The target is a HutD family protein from Fulvivirga.

Target sequence: MQIQLHNSFKTTQWSGGTTTELFIFPANADFKSGGFKLRLSTATVEIDESVFTKLPNVNRTLVVLEGQMKLEHTNHHQKLLIPFEMDHFSGNWETISKGKCTDFNLMTKGDISSKVSIIQLKAGEQKLLKLDKGDHFFYNYHQPVKLTYNEQQTIPVKSLTQISLDSDAKEISISSMTNCNIIYVYIDNLN

Starting binder sequence: MTIEDVAAAANARVRRGRPHDRDGLPHPTLEVDAVLTEDGYVLFFVQGKLRRVDRENFVFLDD

The predicted pose of the binder on its target:
């Protein structure tokens, strides 16, 4: 289990806000060159409308963390997202966002298969999760969480936790002192 | 405040360019009037708000 703390991430400014890269695979990949297979990021959107650059052959999932955003995909669909709602779309599409928010973004290329879900915890609730072979990512934006993998650890806010399993399934527990939502990403073929 | 006021304060000229988008790529459509400061920042307005980015996150069209 590896935990990346909020202050360890690189944050850059763009025309409409900031972008913080949480994870990139391969680790030495350069996003601008397109040599990545997987990227996790957050962004602040501080302008009312922005246009997405096309990213050929990139699959995207966007989750709103704060505020709200409407995604409009020309000739495909449109969706209004409130916190912890998500949209799945292609980087090949023409996409416009409307609204100011903070969001979480997943990008995958090639044959990378991903599943994104929201873990909903009530205050004091403990959830047991069976983790299959692959890579498991947890992003706790609003609240600290307690996670037991071999030992219990308190995970600070805005941390990325990664659990990589080579073969045997493992059971973990996750809990929070307050109501919270956690972004969970599962990838079975990150190689 | 106008981009010309910014240029005067920075002792620099106004240039056309493209900032980066939310993913860190050159913006596909947005072109702005911008000022490059001596210390390596680029200043420009987007939707009435003054933005400051590192030079590496901006593309000048006259380069």
């Amino acid at each position: 289990m590896q935990i990346q703390l909020h202050n360890s991430f690189k944050t850059t400014q763009w025309s409409g806000g900031t972008t913080t890269e949480l994870f990139i695979f391969p680790a030495n990949a350069d996003f601008k060159s397109g040599g990545f297979k997987l990227r996790l990021s957050t962004a602040t959107v501080e302008i009312d409308e922005s246009v997405f650059t096309k990213l050929p052959n990139v699959n995207r999932t966007l989750v709103v963390l704060e505020g709200q955003m409407k995604l409009e995909h020309t000739n495909h669909h449109q969706k209004l997202l409130i916190p912890f709602e998500m949209d799945h779309f292609s980087g090949n599409w023409e996409t416009i966002s409307k609204g100011k928010c903070t969001d979480f973004n997943l990008m995958t290329k090639g044959d990378i298969s991903s599943k994104v879900s929201i873990i909903q915890l009530k205050a004091g609730e403990q959830k047991l999760l069976k983790l299959d072979k692959g890579d498991h990512f947890f992003y706790n934006y609003h609240q600290p969480v307690k996670l037991t993998y071999n030992e219990q650890q308190t995970i600070p806010v805005k941390s990325l936790t990664q659990i990589s399993l080579d073969s045997d399934a493992k059971e973990i527990s996750i809990s929070s002192m307050t109501n919270c939502n956690i972004i969970y990403v599962y990838i079975d073929n990150l190689n | 405040m106008t981009i010309e006021d910014v240029a005067a304060a920075a002792n620099a000229r106004v240039r056309r360019g493209r900032p980066h988008d939310r993913d860190g790529l050159p913006h596909p459509t947005l072109e702005v009037d911008a000022v490059l400061t001596e210390d390596g920042y680029v200043l420009f307005f987007v939707q009435g708000k003054l933005r400051r980015v590192d030079r590496e996150n901006f593309v000048f069209l006259d380069d």

All structures and effects on binding described here are computed, and none has been measured in an experiment.

Trial 1 makes the substitution R22H in a binder loop. The original arginine rests against the target's W14 and F52, hydrogen-bonds to T19 through its backbone and forms a salt bridge with D103, while lying near the positive charge of R60. The variant is predicted to bind far more tightly and becomes the current lead. H22 keeps the contacts with W14, F52 and T19, adds one with A43 and engages D103 by a hydrogen bond. Nearby, the binder's L25 picks up target L55, and its R51 picks up target G16. A compact, largely neutral ring probably suits this partly aromatic site because it can satisfy D103 without bringing a positive charge close to R60.

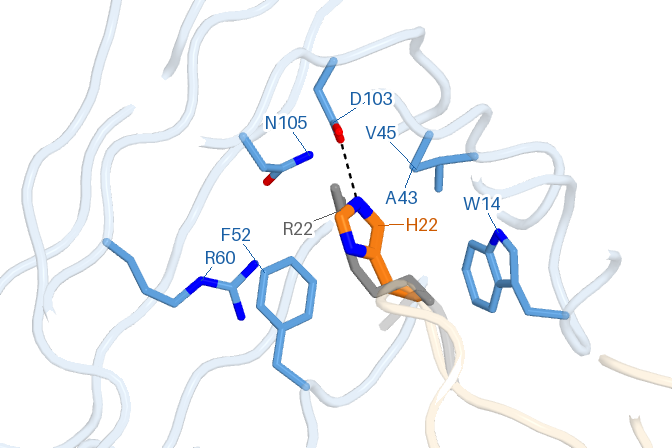
R22H, with the old side chain in gray, the new one in orange and target residues, including W14, A43, F52, R60 and D103, in blue. Throughout, dashed lines are the polar contacts of just the one model drawn; a bond that most other predictions lack is treated as absent in the text.

Trial 2 combines H20G and G24E. The binder's H20 lies against target W14 and pairs its backbone with that of S15, while G24 only grazes the target's T19 and K32. The modelled interface deteriorates sharply, and the variant cannot be placed reliably on the target. Glycine at 20 removes a ring and may loosen the paired strand, whereas glutamate at 24 may hinder a loop shape that glycine allows. Either could be responsible.

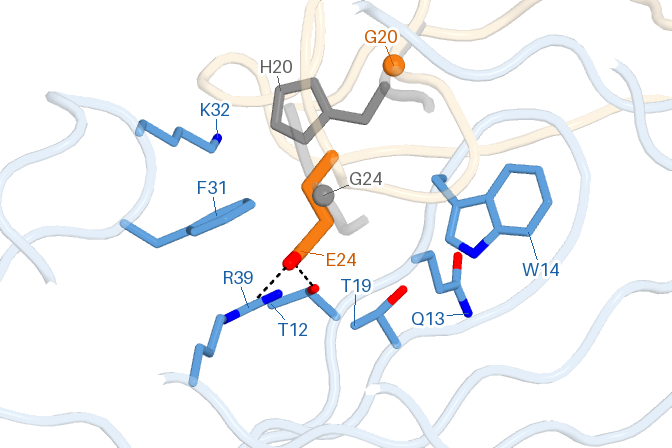
H20G and G24E, shown with target residues including W14, T19 and K32.

Trial 3 introduces D23L and L25F. The binder's D23 forms a salt bridge with target R60, touches F31 and M107, and hydrogen-bonds through its backbone to R39. L25 sits among the target's F31, K32, T53 and L55. The pair is predicted to destabilize the complex severely, leaving no trustworthy binding geometry. Leucine cannot replace the charge that pairs with R60, and phenylalanine may be too bulky at 25, though the trial does not separate these effects.

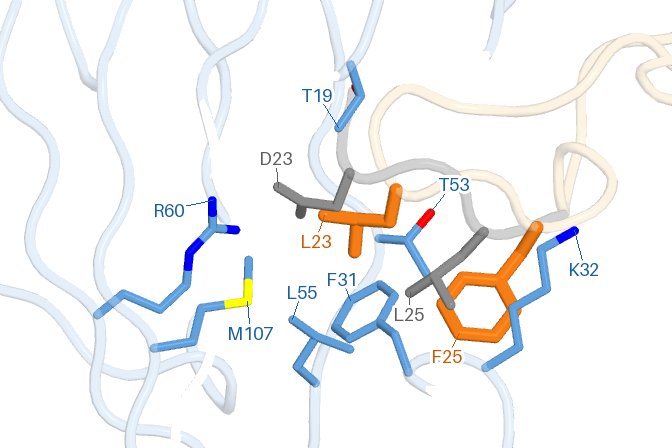
D23L and L25F, with target residues including F31, K32, T53, L55 and R60.

Trial 4 pairs D23E with R52Q. The aspartate is the partner of target R60, and the binder's R52 makes only glancing contact with target Q13. This variant underperforms the current lead in silico by a wide margin. E23 retains the salt bridge and the contacts with F31 and M107, but the backbone hydrogen bond to R39 disappears, and the binder's L25 loses touch with T53 and L55. Q52 remains peripheral. The extra methylene of glutamate plausibly shifts the loop, which would mean that length matters here as well as charge, although R52Q may also contribute.

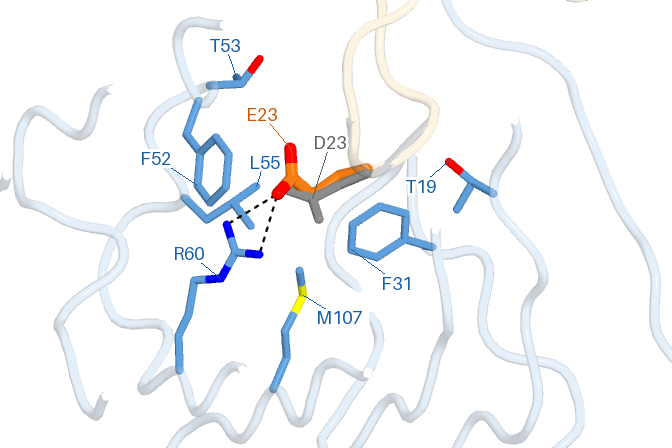
D23E, near target residues including F31, T53, L55, R60 and M107.

Trial 5 applies H22R and L25M. H22 contacts the target's W14, A43, F52, T19 and D103, and L25 contacts F31, K32, T53 and L55. Predicted binding is much weaker. The restored arginine regains its salt bridge with D103 and adds a hydrogen bond to N105, but it gives up A43 and again approaches R60. M25 does not reach L55. Elsewhere, the binder's V53 gains target W14, but its H20 loses W14, and its hydrogen bonds from D23 to R39 and from N57 to Q13 vanish. Since trial 1 isolates the preference for histidine, the arginine probably accounts for at least part of the loss.

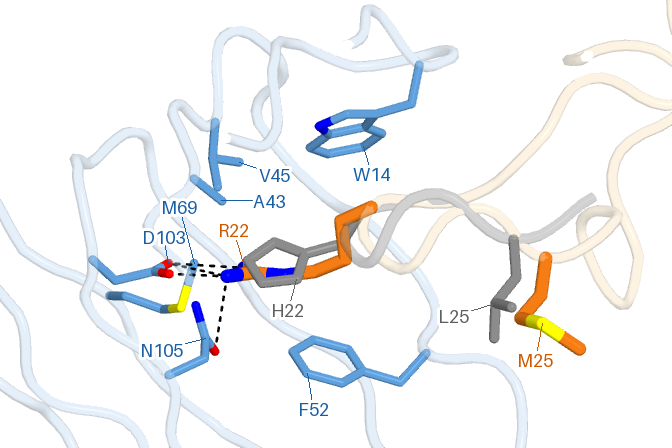
H22R and L25M, with target residues including W14, A43, F52, D103 and N105.

Trial 6 tests H22M with R51H. Histidine 22 supplies the hydrogen bond to target D103. The binder's R51 forms a salt bridge with target E46, hydrogen-bonds to the backbone of S15 and lies against G16. The modelled interface deteriorates greatly, with no dependable placement of the binder. Methionine cannot donate a hydrogen bond to D103, and histidine is shorter than arginine and usually uncharged, so polar contacts may be lost at both sites.

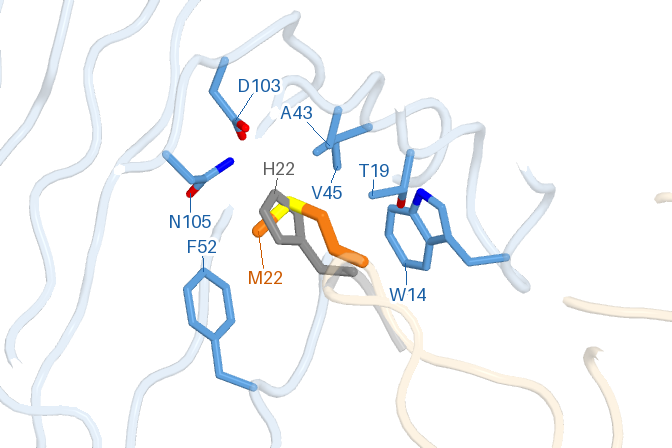
H22M, with target residues including W14, A43, F52 and D103.

Trial 7 makes K49E and E56M. The binder's K49 just brushes target E46, and its E56 does the same to target K32. Predicted binding is essentially unchanged, so the current lead stays. E49 has only marginal contact with E46 and K100, and M56 with K32. Reversing one charge and removing another probably matters little because both side chains lie at the rim of the interface.

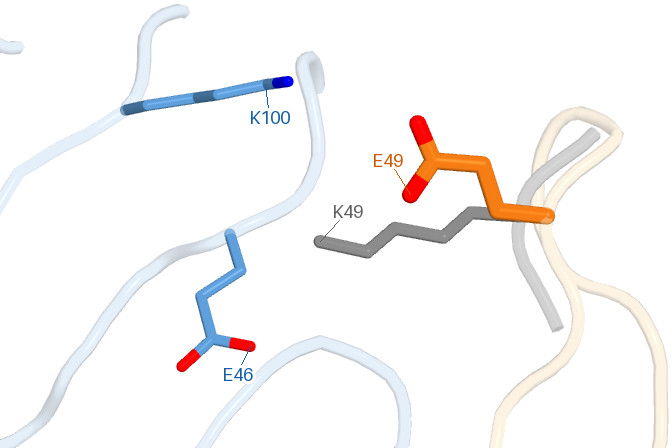
K49E, beside target E46 and K100.

Trial 8 brings H20F and D54R. H20 touches target W14 and hydrogen-bonds through its backbone to S15, and the binder's D54 makes a backbone hydrogen bond to target Q13. The variant outperforms the current lead in silico and replaces it, so both substitutions carry forward. F20 keeps W14 and the backbone pairing with S15 and also reaches T12, though an additional hydrogen bond to S15 is lost. R54 keeps the same backbone bond as the aspartate. The binder's N57 now lies against target T12 and Q13, while its D21 loses a hydrogen bond to the T53 backbone and its L25 loses L55. A more hydrophobic ring beside W14 is a plausible source of the gain, but neither substitution is tested alone.

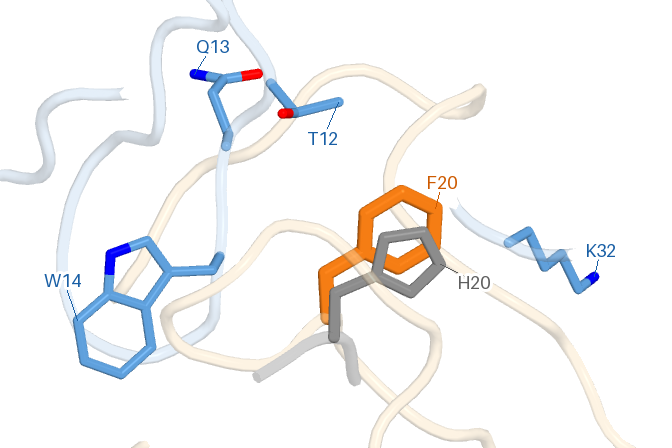
H20F, with target residues including T12, Q13 and W14.

Trial 9 combines K49R and N57Y. In the current lead, K49 lies near the like charge of target K100, and N57 touches the target's T12 and Q13, hydrogen-bonding to the latter. Together the substitutions are predicted to stabilize the complex, and this variant becomes the current lead. R49 still faces K100. Y57 stays against T12 and Q13 and exchanges the bond to Q13 for one to the backbone of T11. Tyrosine looks the likelier contributor, since its ring can cover this stretch of target strand while its hydroxyl reaches farther along it, but the arginine's share is unknown.

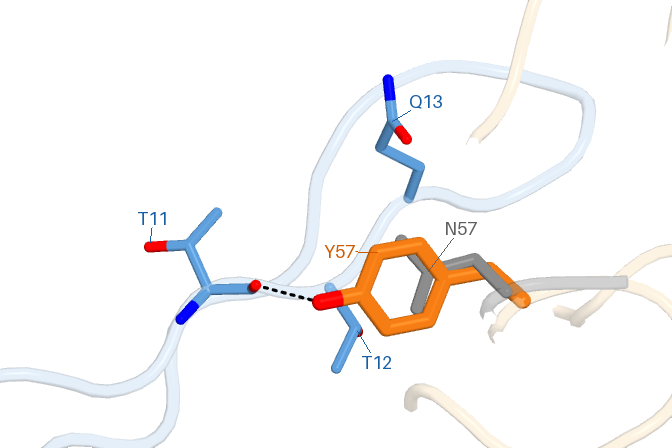
N57Y, alongside target T11, T12 and Q13.

Trial 10 introduces H27S and E38D in binder loops. H27 skims target V51, and E38 has no lasting contact with the target. The variant performs about as well as the current lead in silico and is not kept. Neither new residue engages the target consistently, which suggests that the touch on V51 is dispensable.

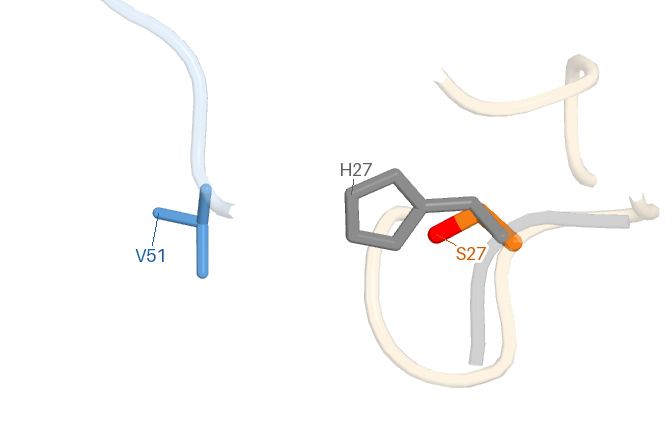
H27S, near target V51.

Trial 11 makes Y41D and F45L in the binder's third strand, where neither original side chain holds a contact with the target. The modelled interface is much the same, and the current lead stands. D41 and L45 also stay clear of the target, which probably explains the tolerance. This does not establish that the binder would fold equally well without the aromatic rings.

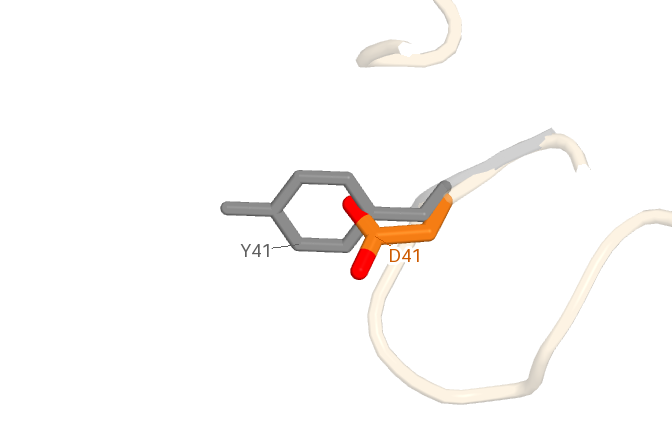
Y41D, with no target residue close enough to be drawn.

Trial 12 places D5A and A9R in the binder's helix, at positions outside the interface. They are predicted to leave the stability of the complex about where it was, and are not carried forward. Neither A5 nor R9 finds a target partner, so the shift toward positive charge is probably too remote to matter.

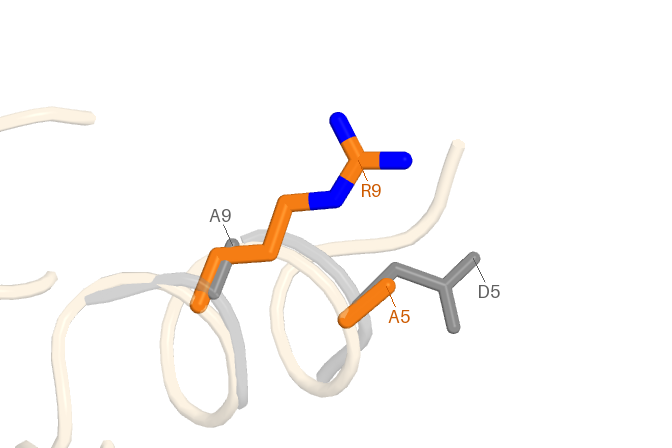
D5A and A9R, with no target residue near enough to show.

Trial 13 tests P28Y and F44Y. The binder's P28 rests on target T53, and its F44 on target S15. The variant falls far short of the current lead in silico, and its position on the target is uncertain. Replacing proline removes a backbone constraint and adds considerable bulk, while the new hydroxyl at 44 may lack room near S15. Either change could disturb the fit.

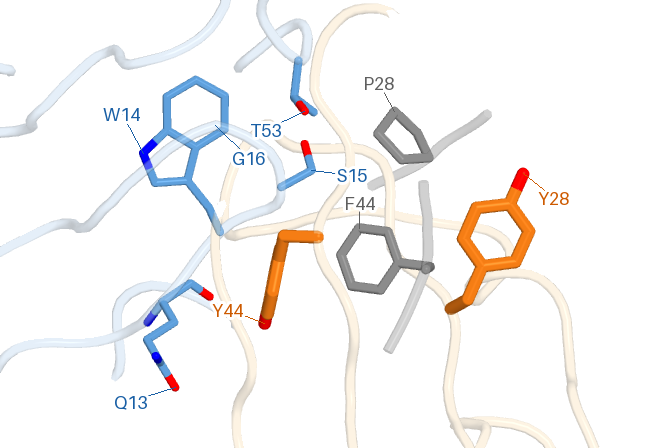
P28Y and F44Y, with the variant laid onto the earlier design's pose near target residues including S15, G16 and T53.

Trial 14 makes E38D alone, at a loop position that does not engage the target. Predicted binding hardly changes, and the current lead is retained. The shorter acid likewise finds no partner, in agreement with trial 10.

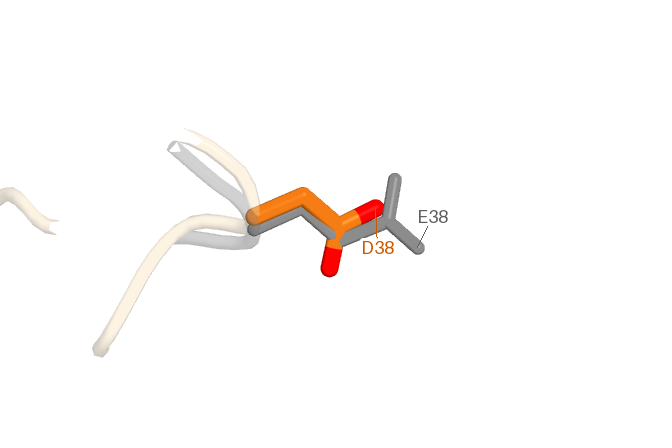
E38D, with no target residue within drawing range.

Trial 15 pairs T2D, near the binder's amino terminus, with L43E in its third strand. Neither original residue maintains contact with the target. The modelled interface neither improves nor deteriorates appreciably, and the pair is set aside. Both acids remain out of contact. Side chains alternate between the faces of a strand, which may explain why position 43 stays clear while its neighbour F44 meets the target.

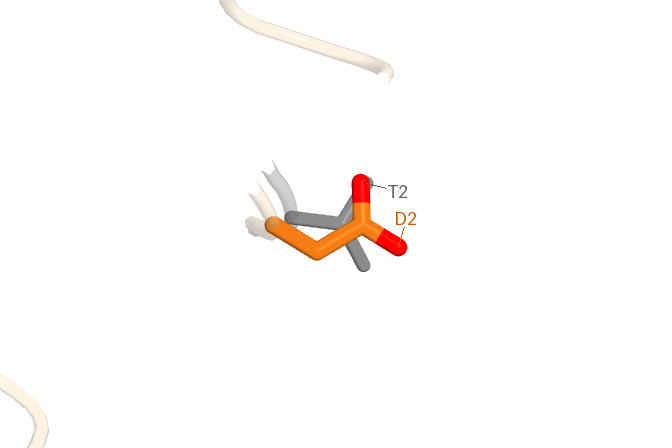
T2D, with no target residue close enough to appear.

Trial 16 applies T37L and D39N, in the binder's second strand and the following loop, both outside the contact surface. The result in silico is on a par with the current lead, which stays in place. L37 and N39 form no persistent target contacts, so the added hydrophobicity and the lost charge apparently have little to act on.

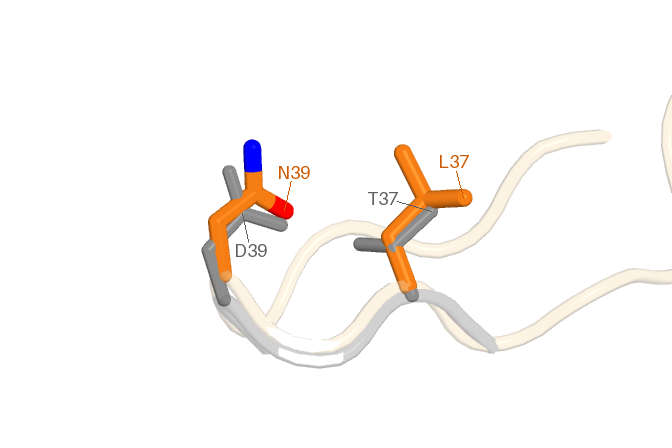
T37L and D39N, with no target residue near enough to be drawn.

Trial 17 makes R51Y and R52Y. The binder's R51 engages the target's E46, S15 and G16, while R52 only grazes Q13. The variant is predicted to bind far more weakly, and no reliable arrangement of the complex emerges. Tyrosine cannot preserve the salt bridge to E46, making position 51 the likelier cause. Trial 6 points the same way, but both trials include a second substitution.

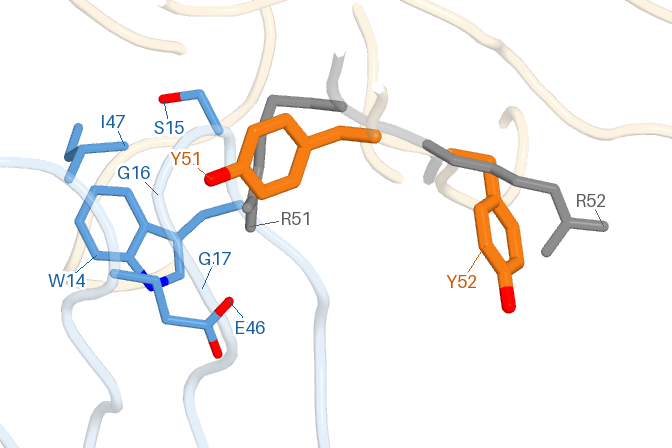
R51Y and R52Y, with target residues including S15, G16 and E46.

The best design overall is the lead from trial 9, carrying H20F, R22H, K49R, D54R and N57Y. It is predicted to bind far more tightly than the starting binder, with a confidently modelled interface.

Final binder sequence: MTIEDVAAAANARVRRGRPFDHDGLPHPTLEVDAVLTEDGYVLFFVQGRLRRVRREYFVFLDD

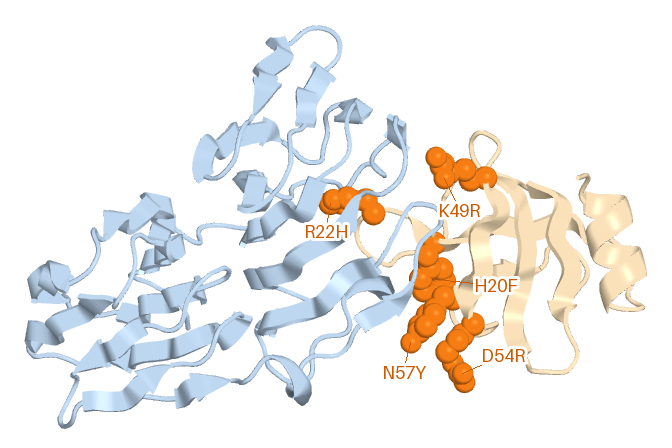
The whole final complex, with the target in pale blue, the binder in pale orange and side chains that differ from the start as orange spheres.

For this target, the predictions favor a binder whose loop from 22 to 25 fits closely. The clearest preference is at binder position 22, for histidine, which lies against target W14, A43 and F52 and hydrogen-bonds to D103 without arginine's charge near R60. They also favor a short acid at 23 to pair with target R60, and leucine at 25 against target F31 and K32. Along the target's stretch from T11 to S15, they favor backbone hydrogen bonds from binder positions 20 and 54, with phenylalanine at 20 and tyrosine at 57. Arginine at 51 is favored as the partner of target E46. The binder's D21, V46 and Q47 meet the target's T53 and I47 to E49, but remain untested.

Apart from the choice of histidine over arginine at 22, these preferences rest on paired substitutions and are less certain. With that caution, the predictions argue against removing the ring at 20, lengthening or neutralizing D23, replacing R51, or adding bulk at G24, L25, P28 and F44. Changes at positions that do not contact the target bring no appreciable predicted gain.